# Tuning a nanobody against a LysR family regulator

The target is a LysR family transcriptional regulator from Bacillales, or possibly one domain of it. The binder is a nanobody (VHH) of 113 residues.

Target sequence: MEIKWLKTFIIAASYENFRQASEDLFLTQPAVSKHIQRLQQELGAELFKKKGKHIALTEAGRFFLPHAQKMVRAYEEGVGNFKLWKQGYNRKLTISES

Starting nanobody: QVQLQESGGGLVQAGGSLRLSCAASGNLLSILLVGWYRQAPGKEREFVAAINIFNETKYADSVKGRFTISRDNAKNTVYLQMNSLKPEDTAVYYCASLRRDYWGQGTQVTVSS

Backbone model:
Amino acid sequence: MEIKWLKTFIIAASYENFRQASEDLFLTQPAVSKHIQRLQQELGAELFKKKGKHIALTEAGRFFLPHAQKMVRAYEEGVGNFKLWKQGYNRKLTISES
Amino acid sequence: QVQLQESGGGLVQAGGSLRLSCAASGNLLSILLVGWYRQAPGKEREFVAAINIFNETKYADSVKGRFTISRDNAKNTVYLQMNSLKPEDTAVYYCASLRRDYWGQGTQVTVSS
Repeated sequence: MEIKWLKTFIIAASYENFRQASEDLFLTQPAVSKHIQRLQQELGAELFKKKGKHIALTEAGRFFLPHAQKMVRAYEEGVGNFKLWKQGYNRKLTISES
Repeated sequence: QVQLQESGGGLVQAGGSLRLSCAASGNLLSILLVGWYRQAPGKEREFVAAINIFNETKYADSVKGRFTISRDNAKNTVYLQMNSLKPEDTAVYYCASLRRDYWGQGTQVTVSS
């Protein structure tokens, strides 16, 4: 499972539109569709359904959305907190003992 | 809802730097994509750079390596750091929300040779 698939799902769910999601993610529409397909394959469920010219979340999609958001937030917080720790660590290594 | 206001433009010599600011009224986190666009006299507006809520960025080829877009959610502001400026960068720079539904009034950047 790739974090980029989760990010794609979150944005696609927010707009209910793969074109708008692709613009926000700097991806092509086929790439957005591919990320969603790979995520659905891993979860064993469809997360979106067709609704006219738009898409809509399925029941599985509505269930998974808050979990996807938590996963991405935890990923970004973990990387961000590590970066801050590393900056503090590097400052301690460079601080003179004066 | 959320409005965007540009600042930081001015006159600068070629090779110089400027930092543009795009201040959001309200919560910047409600704006999923913020972009910078520019328009030179007699030309169409063109894409410069964009940043999404995941801090992923995209740049036009003409500014890649020279311009850096960033966002500071605590200050409700998006920045465009413009380095190694060229006379060809002279334009009115616009900050815009996701679907280009909201455009600011623009800030003039003039790069003298």

The target's site comprises K7, I10, I11, S14, Y15, Q20, E23, D24, L25, V72 and E76 in helices, and F26 in a loop. Numbering runs sequentially along each chain, without an antibody scheme. Each step mutates the incumbent, the best design so far, and is compared with it. All structures and effects on binding are computed, and none has been tested experimentally.

## 1. L32N and R99K

The binder's L32, in CDR1, packs against the target's Y15, while R99, in CDR3, only grazes Q20. Owing to L32N and R99K, the complex is predicted to strengthen greatly, and this variant becomes the incumbent.

N32 keeps Y15, reaches I11 and hydrogen-bonds to S14. The binder's L33 also gains a backbone hydrogen bond to the target's D24. K99 remains peripheral, so pairing an amide with the serine hydroxyl is the likelier explanation, though neither mutation is tested alone.

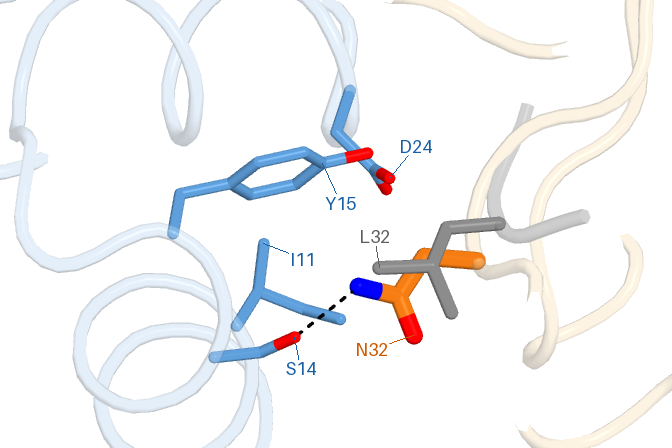
L32N beside the target's I11, S14, Y15 and D24, with the old side chain gray, the new one orange and target residues blue. Each close-up shows one of several predicted models, with close polar atoms joined by dashes; a bond that most other predictions lack is treated as absent in the text.

## 2. L33P and F54S

L33 lies against the target's D24 and F26, with its backbone bonded to D24. F54, in CDR2, rests on K7, I11, L25 and V72. The models suggest that L33P and F54S leave the binder holding the target far less tightly, so the incumbent stays.

No reliable pose emerges. Proline lacks a backbone NH and constrains the loop, while serine cannot cover a greasy patch as a ring does. Either could be responsible.

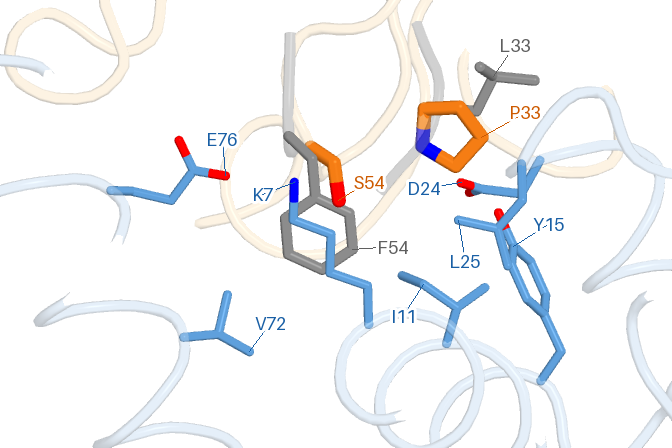
F54S and L33P laid onto the earlier pose, near the target's K7, I11, D24, L25 and V72.

## 3. N32A, L33A and E56G

N32 contacts the target's I11, S14 and Y15, L33 contacts D24 and F26, and E56, in CDR2, leans on F26. Introduced together, N32A, L33A and E56G give a predicted affinity that is severely compromised, and they are dropped.

A32 loses the S14 bond, A33 retains D24 but not F26, and G56 scarcely reaches F26. The binder's K99 picks up Y15, while F54 loses L25. Trimming these side chains together plausibly removes too much contact.

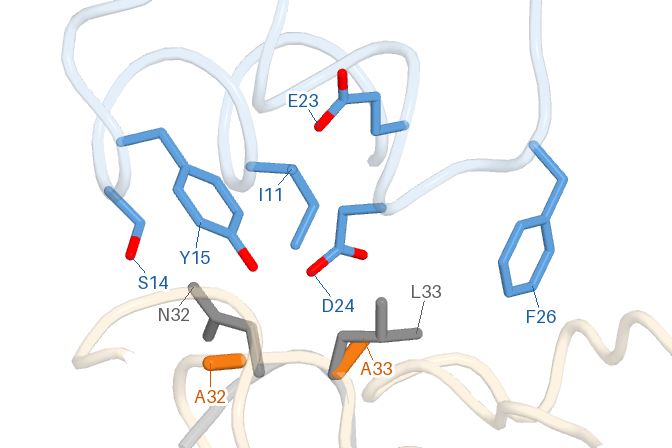
L33A and N32A with the target's I11, S14, Y15, D24 and F26.

## 4. L98V and K99Q

In CDR3, L98 packs against the target's Y15, Q20 and E23, and K99 brushes Q20. The L98V, K99Q variant is predicted to bind about as well as the incumbent, which keeps its place.

V98 makes no lasting contact, and the binder's N32 loses I11. However, Q99 packs on Y15 and Q20 and hydrogen-bonds to E23 and the Q20 backbone. The gains and losses may cancel.

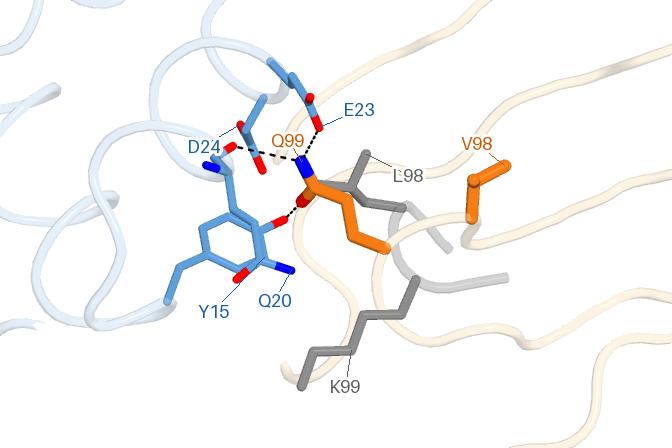
K99Q and L98V facing the target's Y15, Q20, E23 and D24.

## 5. N32A and L98V

N32 bonds to the target's S14 and packs on I11 and Y15, while L98 spans Y15, Q20 and E23. Were the binder to take on N32A and L98V, the expected result would be a large loss of binding. Neither is kept.

A32 makes only glancing contacts, and V98 holds just Y15. Alanine cannot replace the amide's hydrogen bond, and this time there is probably nothing to offset the shorter side chain at 98.

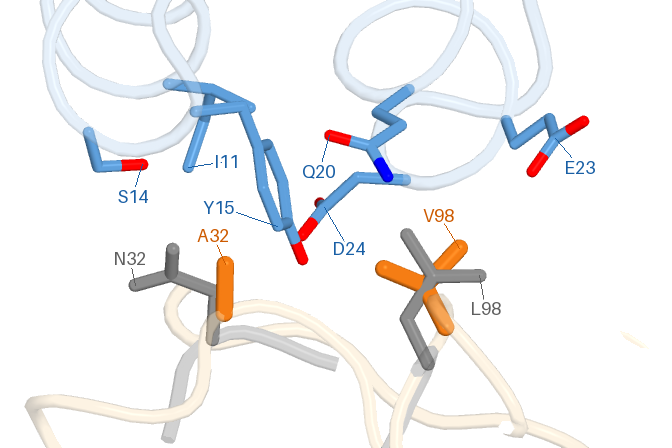
L98V and N32A near the target's I11, S14, Y15, Q20 and E23.

## 6. N52E and L98I

N52, in CDR2, hydrogen-bonds to the backbone of the target's D24, and L98 covers Y15, Q20 and E23. Owing to N52E and L98I, the modeled complex weakens sharply, and the incumbent stands.

The binder adopts a different pose, with E52 against F26 and I98 lacking a stable partner. Glutamate cannot donate a hydrogen bond as asparagine does, and its charge may be unwelcome near the target's acidic E23 and D24.

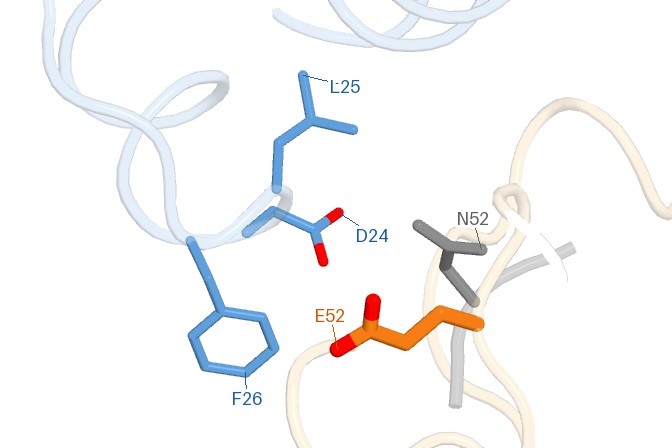
N52E beside the target's D24, L25 and F26.

## 7. N32P, N52S and L98E

N32 bonds to the target's S14, N52 bonds to the D24 backbone, and L98 packs against Y15, Q20 and E23. By prediction, N32P, N52S and L98E leave the binder attached much less tightly, so they are discarded.

The modeling settles on no trustworthy pose. Losing the amides and placing an acid near the target's E23 are both plausible costs, but they cannot be separated here.

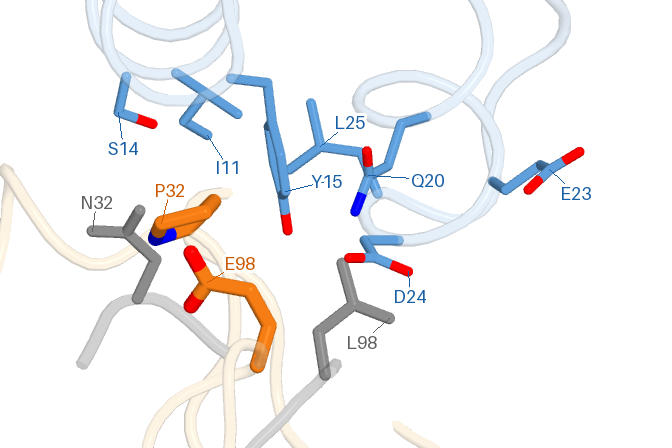
N32P and L98E with the target's I11, S14, Y15, Q20 and E23.

## 8. L33E and L98D

L33 sits on the target's D24 and F26, and L98 on Y15, Q20 and E23. Introduced into the binder, L33E and L98D give a computed affinity that is greatly reduced. The incumbent remains.

The pose is too uncertain to read contacts from. Both mutations put carboxylates where leucines met acidic target residues, so repulsion is a reasonable inference.

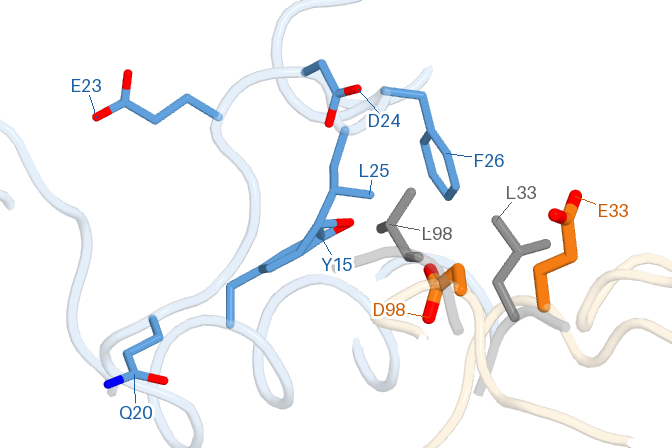
L98D and L33E near the target's Y15, Q20, E23, D24 and F26.

## 9. I53N, F54V and L98I

I53, in CDR2, packs on the target's I11, beside F54 on K7, I11, L25 and V72. L98 meets Y15, Q20 and E23. The I53N, F54V, L98I variant is predicted to be a far weaker binder than the incumbent and is set aside.

No dependable pose is found. A polar residue at 53 and a smaller one at 54 may leave the target's hydrophobic patch poorly covered, although L98I could also contribute.

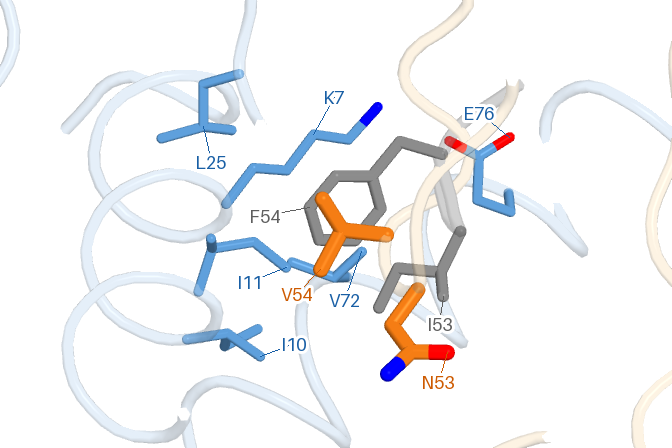
F54V and I53N by the target's K7, I10, I11, L25 and V72.

## 10. N32F and F54W

N32 engages the target's I11, S14 and Y15, while F54 lies across K7, I11, L25 and V72. Were the binder to take on N32F and F54W, the predicted result would be a steep fall in binding, so both are left behind.

F32 packs on I11 and S14 without a hydrogen bond, and W54 retains only K7. These larger rings probably fit the surface poorly, so added bulk yields less contact.

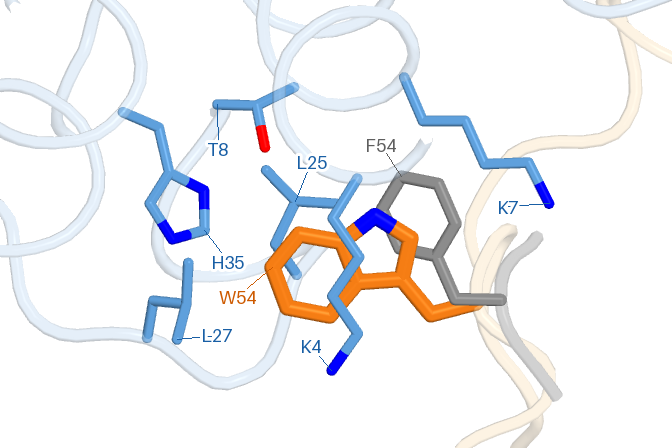
F54W, with the old binder laid onto the new pose, among the target's K4, K7, T8, L25, L27 and H35.

## 11. A50R and I53N

A50, at the start of CDR2, lies against the target's F26, and I53 against I11. Owing to A50R and I53N, the complex is expected to weaken greatly. The incumbent is unchanged.

R50 keeps F26 and hydrogen-bonds to the E23 backbone, but the binder's L33 loses F26 and N53 has no consistent contact. The new bond seemingly cannot repay the lost hydrophobic packing.

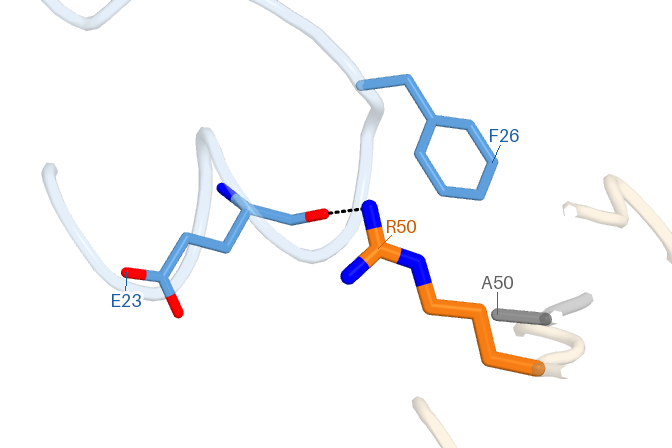
A50R next to the target's E23 and F26.

## 12. L33A and K99Q

L33 packs on the target's D24 and F26 and bonds to D24 through its backbone, while K99 only skims Q20. Probably, L33A and K99Q leave the binder holding the target more tightly, and on that prediction the variant becomes the incumbent.

Q99 packs on Y15 and Q20 and hydrogen-bonds to D24 and to both the side chain and backbone of Q20. A33 keeps its D24 packing, and the binder's N52 and L98 now reach F26, although N32 loses I11, S14 and Y15. Glutamine can both donate and accept hydrogen bonds, which likely suits this polar patch, while alanine may let neighbors settle around F26.

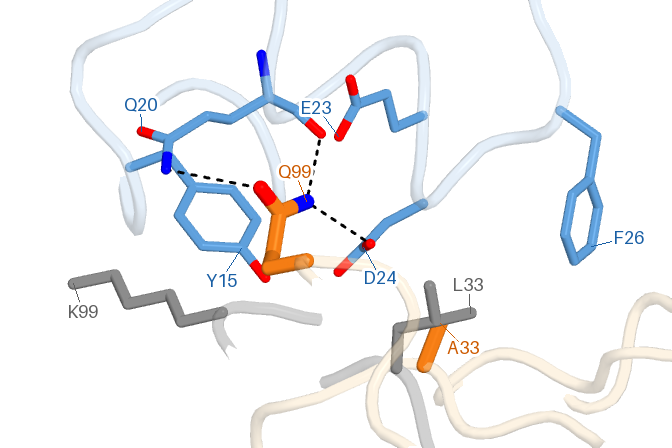
K99Q and L33A with the target's Y15, Q20, E23, D24 and F26.

## 13. I53L and R100D

I53 rests on the target's I11, and R100, in CDR3, grazes E23. Introduced into the binder, I53L and R100D give a predicted affinity that is badly compromised, and neither is retained.

L53 hardly meets I11, D100 has no steady partner, and the binder's L98 loses F26. N32 regains I11 and bonds to S14 and Y15, without rescuing the design. Isoleucine's shape may matter, as may the charge reversal near the target's E23.

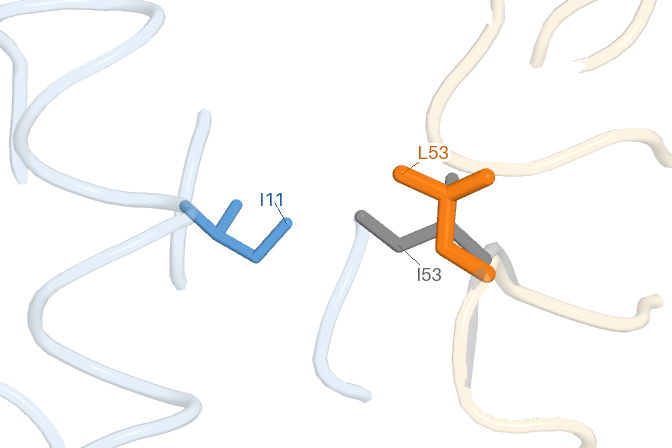
I53L beside the target's I11.

## 14. F54S and R100L

F54 now covers the target's K7, I10, I11 and V72, while R100 lightly touches E23. The F54S, R100L variant is computed to be a much weaker binder than the incumbent, which stays.

No convincing pose results, as in the other steps that shrink F54. Loss of the ring is the leading suspect, though removing a positive charge may add to it.

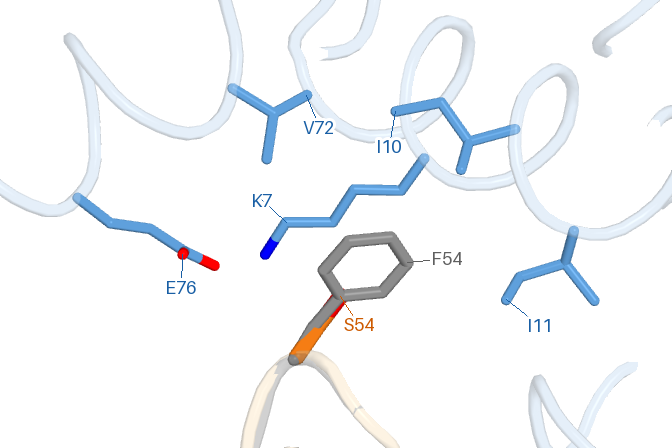
F54S laid onto the earlier pose, near the target's K7, I10, I11, V72 and E76.

## 15. A50N and E56D

A50 and E56 both pack on the target's F26, and in this incumbent E56 also forms a salt bridge with K7. Were the binder to take on A50N and E56D, the modeled result would be a major loss of binding. They are not adopted.

N50 only brushes F26, and D56 only brushes K7. The binder's N52 loses F26 and trades its bond to the D24 backbone for one to the side chain. A33 loses D24, while L98 gains E23 and D24. Aspartate is probably too short to span K7 and F26, and asparagine may crowd the space alanine filled.

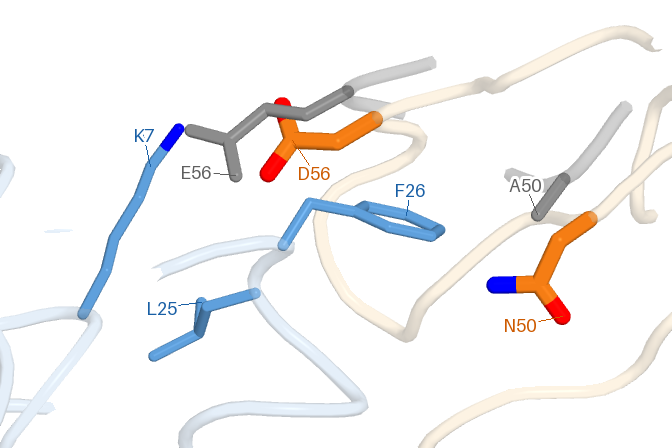
E56D and A50N near the target's K7, L25 and F26.

## 16. L29R, N55D and L98V

L29, in CDR1, and N55, in CDR2, have no persistent target contact, while L98 packs on the target's F26. Owing to L29R, N55D and L98V, the complex is predicted to strengthen, making this variant the incumbent.

R29 and D55 also lack steady contacts, and V98 packs on E23. The binder's N32 recovers I11 and hydrogen-bonds to S14 and Y15. That may help, but it also happens in step 13, so the contacts do not fully explain the gain.

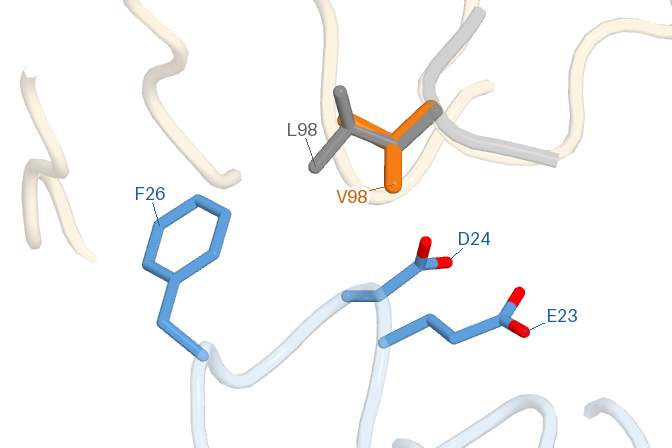
L98V with the target's E23, D24 and F26.

## The resulting design

The overall best is the step 16 variant, carrying L29R, L32N, L33A, N55D, L98V and R99Q. It has a confidently modeled interface and is predicted to bind far better than the start.

Final sequence: QVQLQESGGGLVQAGGSLRLSCAASGNLRSINAVGWYRQAPGKEREFVAAINIFDETKYADSVKGRFTISRDNAKNTVYLQMNSLKPEDTAVYYCASVQRDYWGQGTQVTVSS

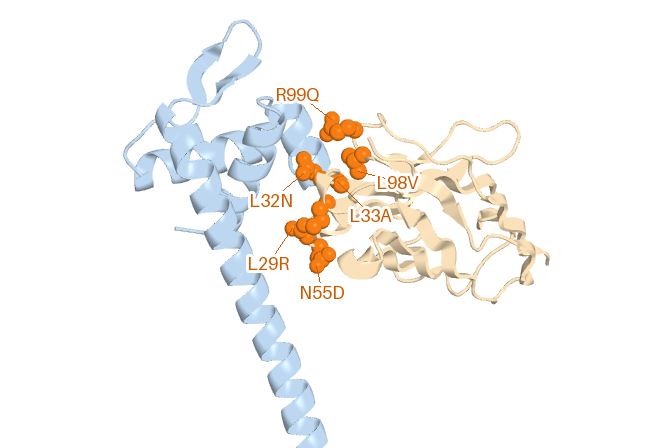
The final complex, with the target pale blue, the binder pale orange and side chains that differ from the start as orange spheres.

## What this target wants

The predictions favor hydrophobic packing from CDR2. The binder's F54 covers the target's K7, I10, I11, L25 and V72, with I53 alongside on I11. The target's F26 is surrounded by a small A50 and the side chains of N52, E56 and K58.

On the polar part of the site, they favor neutral amides: N32 for the target's S14 and Y15, N52 for the D24 backbone, and Q99 for Q20 and D24. Compact A33 and V98 fit the best design, though each appears in an improvement only alongside Q99.

The predictions disfavor new acids near the target's E23 and D24, prolines at binder positions 32 and 33, alanine or phenylalanine at 32, enlarging A50, shortening E56, and replacing I53 or F54. Because every step combines mutations, these preferences are inferences from groups of changes.